Target, 7,8-dihydroneopterin aldolase from Alphaproteobacteria: MAITRIFIRNLELLARIGIHGHEQGMPQPVRINVDLEAEASPRQDSVEEVVDYETIANGIRDIIADGHINLAETLAERIAAKCLADARVSKARIRVEKLHALQGAEAAGVEIERP

Starting nanobody: QVQLVESGGGSVQAGGSLRLSCAASGNTDSIILVGWFRQAPGKEREGVAALDTLFGNPYYADSVKGRFTVSLDNAKNTVYLQMNSLKPEDTALYYCAATSNLGPGGILSAESYDYWGQGTQVTVSA

A model of the two together, with the target as the first chain:
């Protein structure tokens, strides 16, 4: 089976994320990377025939808009679940980076792969 | 303090377009979200669209996705709402809002916003 990789690189958003008191109500910059594997579909030049990265990006924005999330792992899981809801997607790798979480580091975060 | 002044409202026939503007002044450096809300007669104020000021991520209510576009001109401290394919149901008083912090609600919840304009009327006739 031919596999197409669809990806989003370095989507930066303001997210309410974290468990510490100073993080409550104060959005932080996060950086998100998405890598999906899906069945190749070369039959038509149509957005309906492919996994649409704009739809994925808007889904990420919807998750973040909904409210506060305590853990970077939780955000990553929700993004992966949303991506895998498309039956054409067989694998999702999601990386969530908190850009201001660790003094002296460019970022700290998690990366998950599902299934 | 932040002051917000809306403009660009008016009357238009269904299927038409309008662009709203919101000029911001005062201590705007701390503003992280700007947005548009609307209130029709007899209804509660609802979020329409919002934009983060750092990365430019837009957020839309389902009822306007694909028809409305929010944008920011940093040089003019002005937020725009481009409204296309207008419907009679879009008739409302439209408010610009801004915040330096988020309250308990979501990005499109009025309770999350600290500063409000006076509103500009949009009327869409059948």
């Amino acid at each position: 089976m031919a596999i197409t990789r669809i990806f989003i690189r370095n989507l930066e958003l303001l997210a309410r994320i974290g468990i510490h008191g100073h993080e409550q109500g104060m959005p932080q910059p996060v950086r998100i990377n998405v890598d999906l594997e899906a069945e190749a579909s070369p039959r038509q030049d149509s957005v309906e025939e492919v996994v649409d990265y704009e739809t994925i990006a808007n889904g990420i924005r919807d998750i973040i808009a909904d409210g506060h999330i305590n853990l970077a792992e939780t955000l990553a899981e929700r993004i992966a679940a949303k991506c895998l809801a498309d039956a054409r997607v067989s694998k999702a790798r999601i990386r969530v980076e908190k850009l201001h979480a660790l003094q002296g580091a460019e970022a700290a975060g998690v990366e998950i792969e599902r299934p | 303090q932040v002051q917000l002044v809306e403009s660009g409202g008016g009357s238009v026939q269904a299927g038409g377009s309008l662009r709203l503007s919101c000029a911001a002044s005062g201590n705007t450096d701390s503003i992280i979200l700007v947005g548009w809300f609307r209130q029709a007669p007899g209804k509660e104020r609802e979020g329409v669209a919002a934009l983060d000021t750092l990365f430019g991520n837009p957020y839309y209510a389902d009822s306007v996705k694909g028809r409305f576009t929010v944008s920011l001109d940093n040089a003019k401290n002005t937020v725009y709402l481009q409204m296309n394919s207008l419907k009679p149901e879009d008739t409302a008083l439209y408010y610009c809002a801004a915040t330096s912090n988020l309250g308990p609600g979501g990005i499109l919840s009025a309770e999350s916003y600290d500063y409000w304009g006076q509103g500009t009327q949009v009327t869409v006739s059948a």

The site on the target spans strand residues Leu11 to Leu14 and Pro29, loop residues including Arg16 and Gly25 to Pro27, and a helix running from Arg61 to Asp66. The nanobody's CDR2 lies against the strands and helix, CDR3 reaches the loops and the helix's end, and CDR1 touches Pro27. Numbering is sequential along each chain, not by an antibody scheme.

All structures and changes in binding described here are computed, not measured. Each mutant is built on and compared with the template, the best design so far.

## N101Y in CDR3

N101Y leaves predicted affinity essentially unchanged. Asn101 only grazes the target's Gly25 and Met26, whereas the tyrosine rests against them. The added contact brings no evident benefit, so the template keeps asparagine.

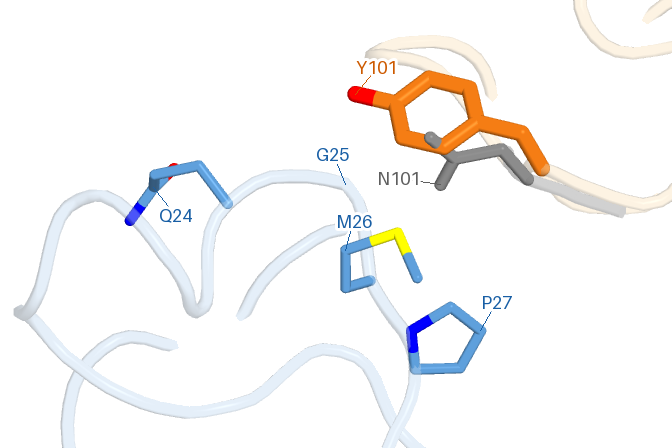
N101Y near target residues Gln24 to Pro27, with the old side chain gray, the new one orange and the target's residues blue. The close-ups each come from a single predicted structure, whose polar contacts are dashed; a bond that most other predictions lack is treated as absent in the text.

## P58I in CDR2

P58I causes a large predicted loss. Pro58 lies against the target's Arg61, and the mutant yields no reliable complex. Isoleucine is also nonpolar, but lacks the ring that restrains the backbone and may hold CDR2 in shape.

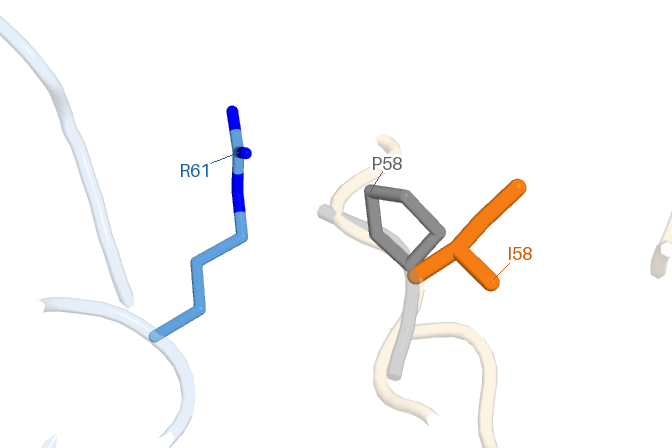
P58I beside the target's Arg61.

## N57D in CDR2

N57D is predicted to impair binding severely, leaving the nanobody's placement uncertain. Asn57 touches the target's Leu13 and hydrogen-bonds to both Arg61 and the Glu12 backbone. Aspartate might seem a good partner for arginine, but it cannot donate a hydrogen bond, which the backbone contact probably requires.

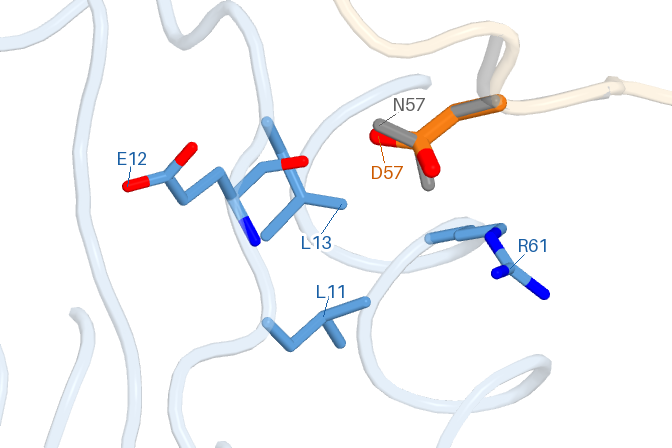
N57D laid onto the template's pose, with target residues Leu11 to Leu13 and Arg61.

## L102F/Y113F in CDR3

With L102F/Y113F, predicted affinity is higher, and this mutant becomes the template. Leu102 contacts the target's Arg16 and Pro27 and makes a backbone hydrogen bond with Gly25. Phe102 loses that bond but keeps the other contacts and extends to Leu14. Neither residue at 113 steadily touches the target. Broader nonpolar coverage at 102 is a plausible explanation, although neither replacement is tested alone.

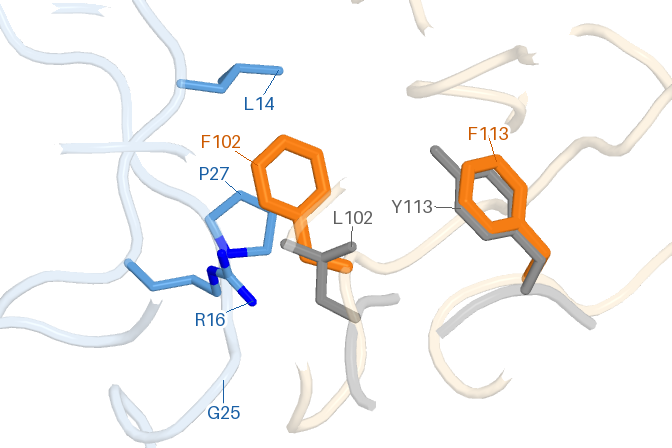
L102F/Y113F, with target residues Leu14, Arg16, Gly25 and Pro27.

## I32T in CDR1

I32T is computed to be unfavorable. Ile32 sits against the target's Pro27, while threonine gives up that contact and only brushes Leu14. The smaller, more polar side chain probably covers this hydrophobic patch less well.

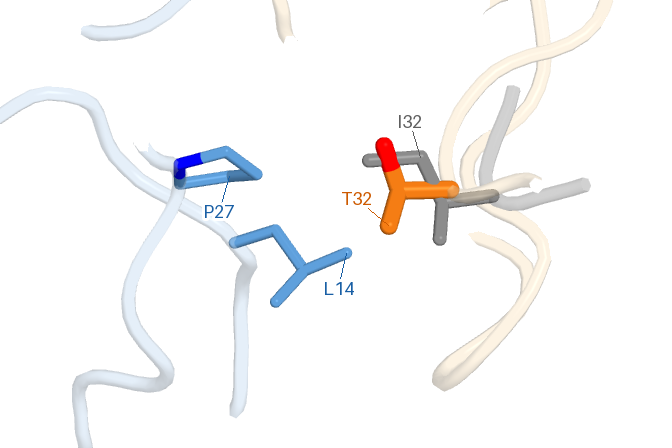
I32T near the target's Leu14 and Pro27.

## I32P/F102M in CDR1 and CDR3

I32P/F102M lowers predicted affinity. Pro32 still meets the target's Pro27. Met102 retains Arg16 and Pro27 and recovers the backbone bond with Gly25, but no longer reaches Leu14. Either that lost contact or proline's constraint on CDR1 could be responsible.

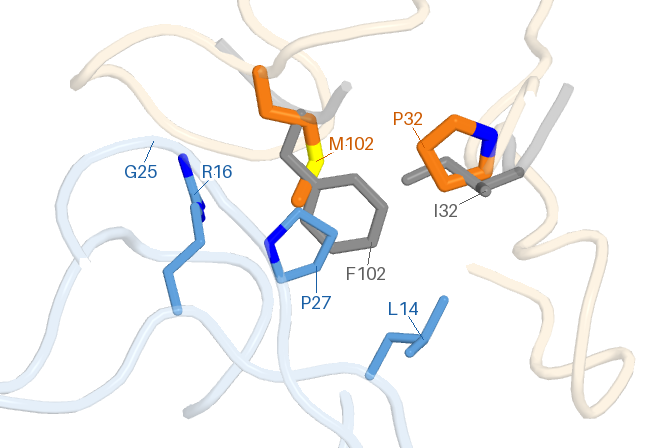
I32P/F102M, with target residues Leu14, Arg16, Gly25 and Pro27.

## F55M in CDR2

A large predicted loss follows F55M. Phe55 lies across the target's Glu12, Leu13, Leu14 and Pro29, and with methionine no dependable binding mode emerges. A flexible hydrophobic chain apparently cannot stand in for the flat ring.

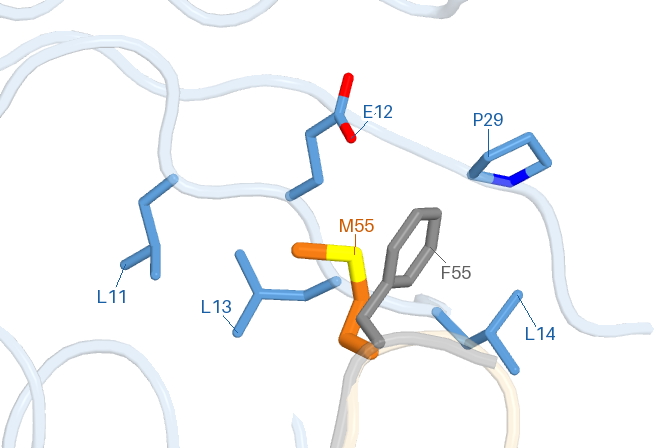
F55M laid onto the template's pose, with target residues Leu11 to Leu14 and Pro29.

## N57H in CDR2

N57H is computed to be strongly unfavorable, with no trustworthy complex to inspect. Histidine can donate and accept hydrogen bonds, but its bulkier ring may not fit where asparagine links the target's Glu12 backbone and Arg61. Together with N57D, this suggests that both shape and bonding pattern matter here.

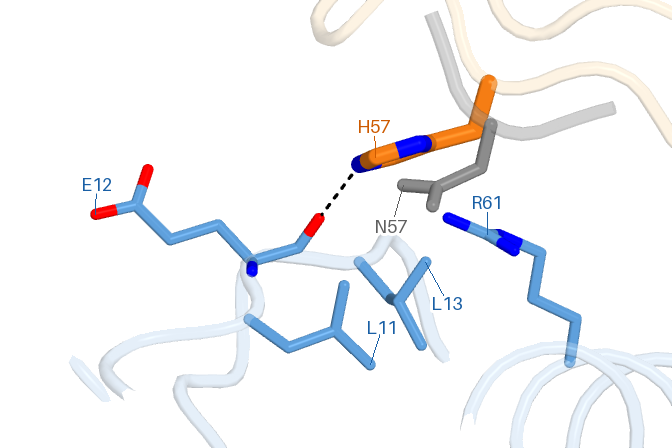
N57H among target residues Leu11 to Leu13 and Arg61.

## F55I in CDR2

Predicted affinity is far lower with F55I, and the binding orientation is unresolved. Isoleucine is short and branched, so it probably cannot span the target's surface from Glu12 to Pro29 as phenylalanine does. Again, hydrophobicity alone seems insufficient.

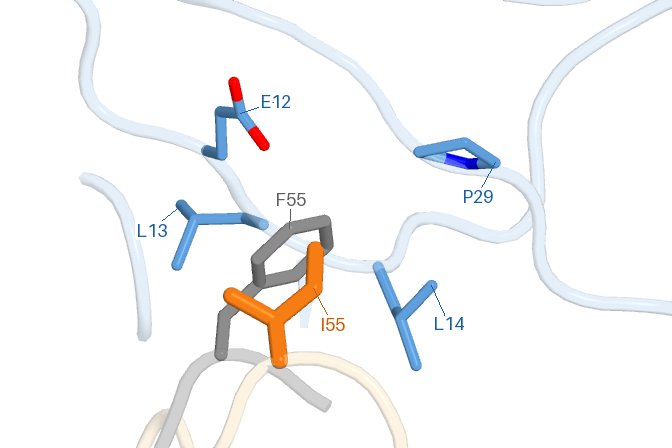
F55I beside target residues Glu12 to Leu14 and Pro29.

## F55G/N101T in CDR2 and CDR3

F55G/N101T is predicted to impair binding greatly, and no credible complex forms in the model. Glycine removes the whole ring from the target's strands, while threonine replaces an asparagine that merely skims Gly25 to Pro27. Earlier mutants make position 55 the likelier cause, but the effects are not separated.

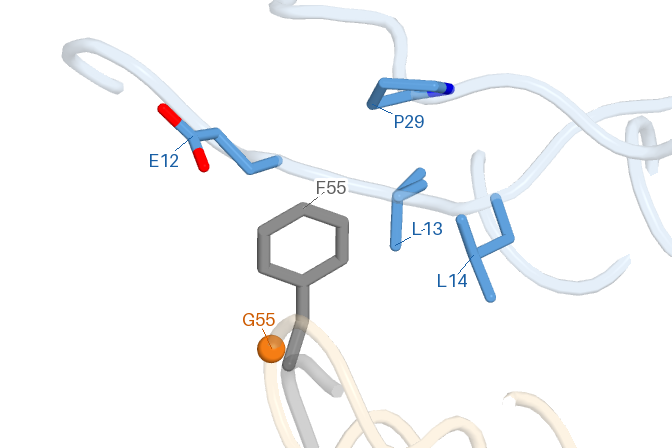
F55G beside target residues Glu12 to Leu14 and Pro29.

## D52Y in CDR2

D52Y brings a steep predicted loss. Asp52 rests against the target's Leu14, and the tyrosine mutant cannot be placed with confidence. Although a ring might seem to suit leucine, it may crowd the interface or disturb the shape of CDR2.

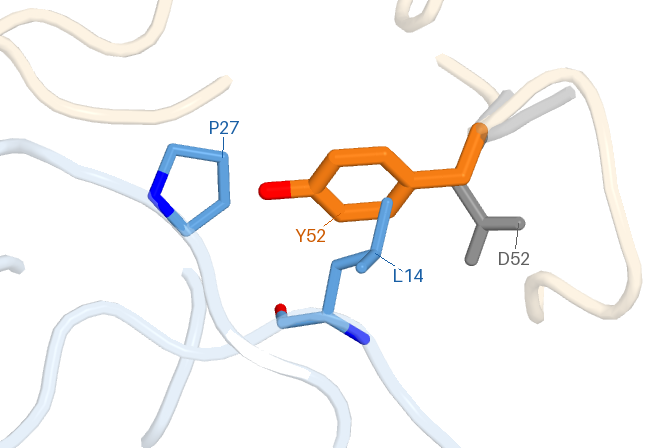
D52Y laid onto the template's pose, with the target's Leu14 and Pro27.

## G103N in CDR3

For G103N, predicted affinity is lower. Glycine and asparagine both make only glancing contact with the target's Arg16, so the contacts do not explain the loss. The loop may need a backbone conformation that glycine adopts more easily.

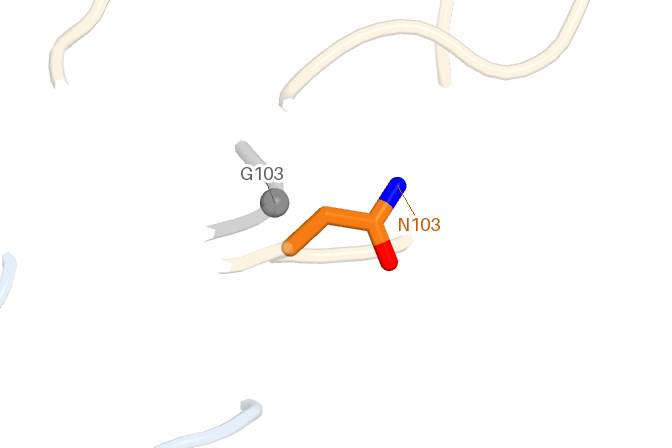
G103N, with no target residue close enough to be drawn.

## G103S in CDR3

G103S also gives a predicted loss. The Ser103 backbone hydrogen-bonds to the target's Arg16, which the template's glycine only grazes, yet the design fares worse. As with asparagine, adding a side chain may strain the loop.

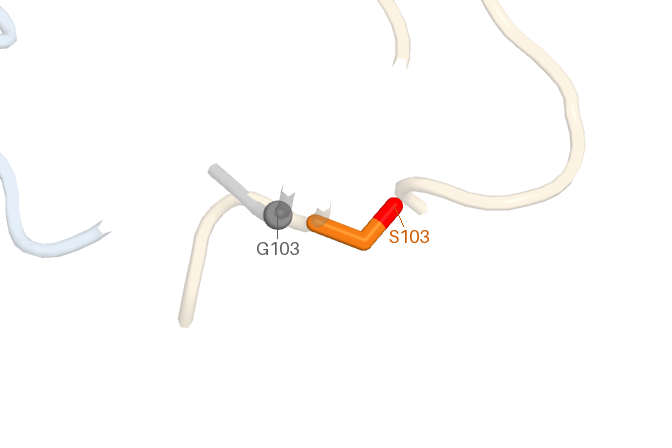
G103S, with no target residue near enough to show.

## F55Y/F102L in CDR2 and CDR3

F55Y/F102L is computed to be highly unfavorable and yields no convincing arrangement. It adds a hydroxyl to the ring on the target's strands and restores the leucine that earlier fell short of Leu14. Since the starting design accommodates Leu102, a poorly fitting Tyr55 is the stronger suspect, though it is not tested alone.

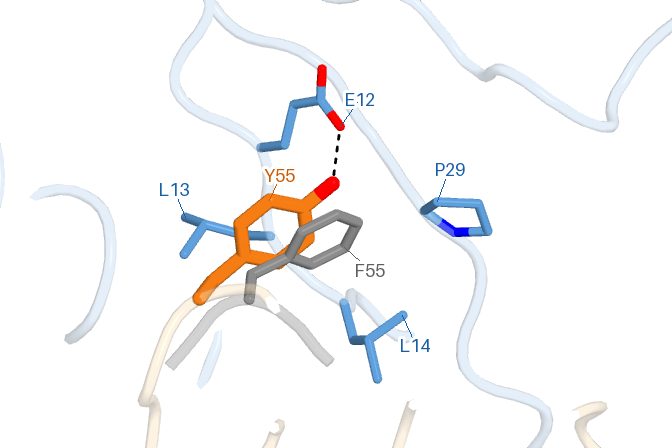
F55Y beside target residues Glu12 to Leu14 and Pro29.

## G106Q in CDR3

G106Q is predicted to improve binding and is carried forward. Gly106 lightly touches the target's Arg16, Ala65 and Asp66. Glutamine settles against Asp66 and hydrogen-bonds to it. Its length and hydrogen-donating amide probably suit this acidic end of the helix.

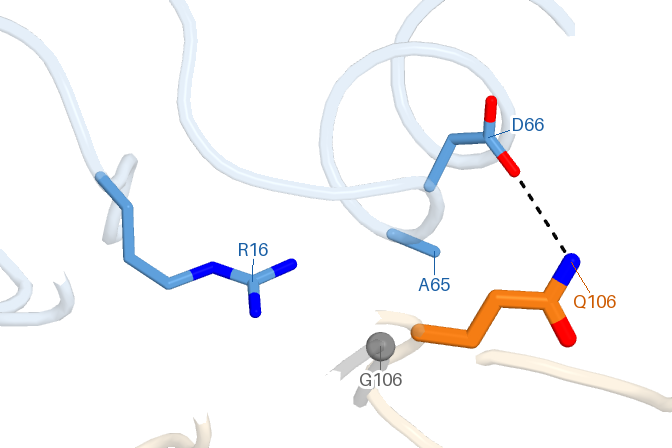
G106Q, with the target's Arg16, Ala65 and Asp66.

## The final design

The best design carries L102F/G106Q/Y113F: QVQLVESGGGSVQAGGSLRLSCAASGNTDSIILVGWFRQAPGKEREGVAALDTLFGNPYYADSVKGRFTVSLDNAKNTVYLQMNSLKPEDTALYYCAATSNFGPGQILSAESFDYWGQGTQVTVSA

Its predicted affinity is far higher than the starting nanobody's, and the modelled interface is moderately confident.

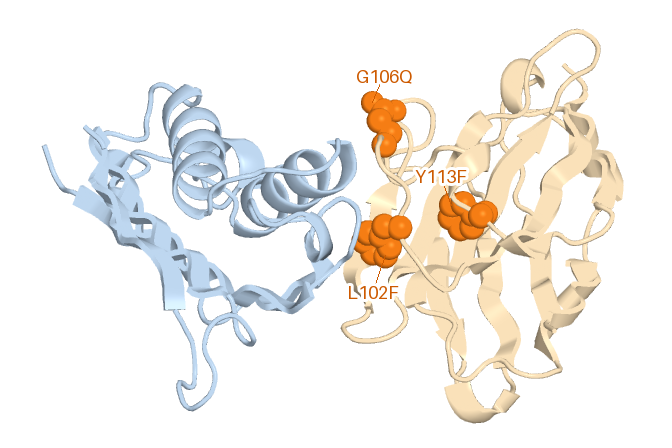
The whole final complex, target pale blue and nanobody pale orange, with side chains that differ from the start as orange spheres.

## What the target wants

The predictions favor leaving the nanobody's CDR2 core intact: phenylalanine at 55 across the target's strands, asparagine at 57 between the Glu12 backbone and Arg61, proline at 58 and compact aspartate at 52. Every mutant altering these shows a large predicted loss, even with similar side chains.

Around that core, they favor isoleucine at 32 against the target's Pro27, glycine at 103, and glutamine at 106 to bond with Asp66. Phenylalanine at 102, covering Leu14, Arg16 and Pro27, also appears favorable, though its gain comes together with Y113F. The nanobody's Leu54, Tyr59, Gly105 and Ile107 contact the target too, and its Lys65 forms a salt bridge with Asp62, but these remain untested.

The predictions argue against bulk at 52 or 57, an acid at 57, a small polar residue at 32 and side chains at 103. Extra contact alone is not enough, as Tyr101 and Ser103 each add some without a predicted gain.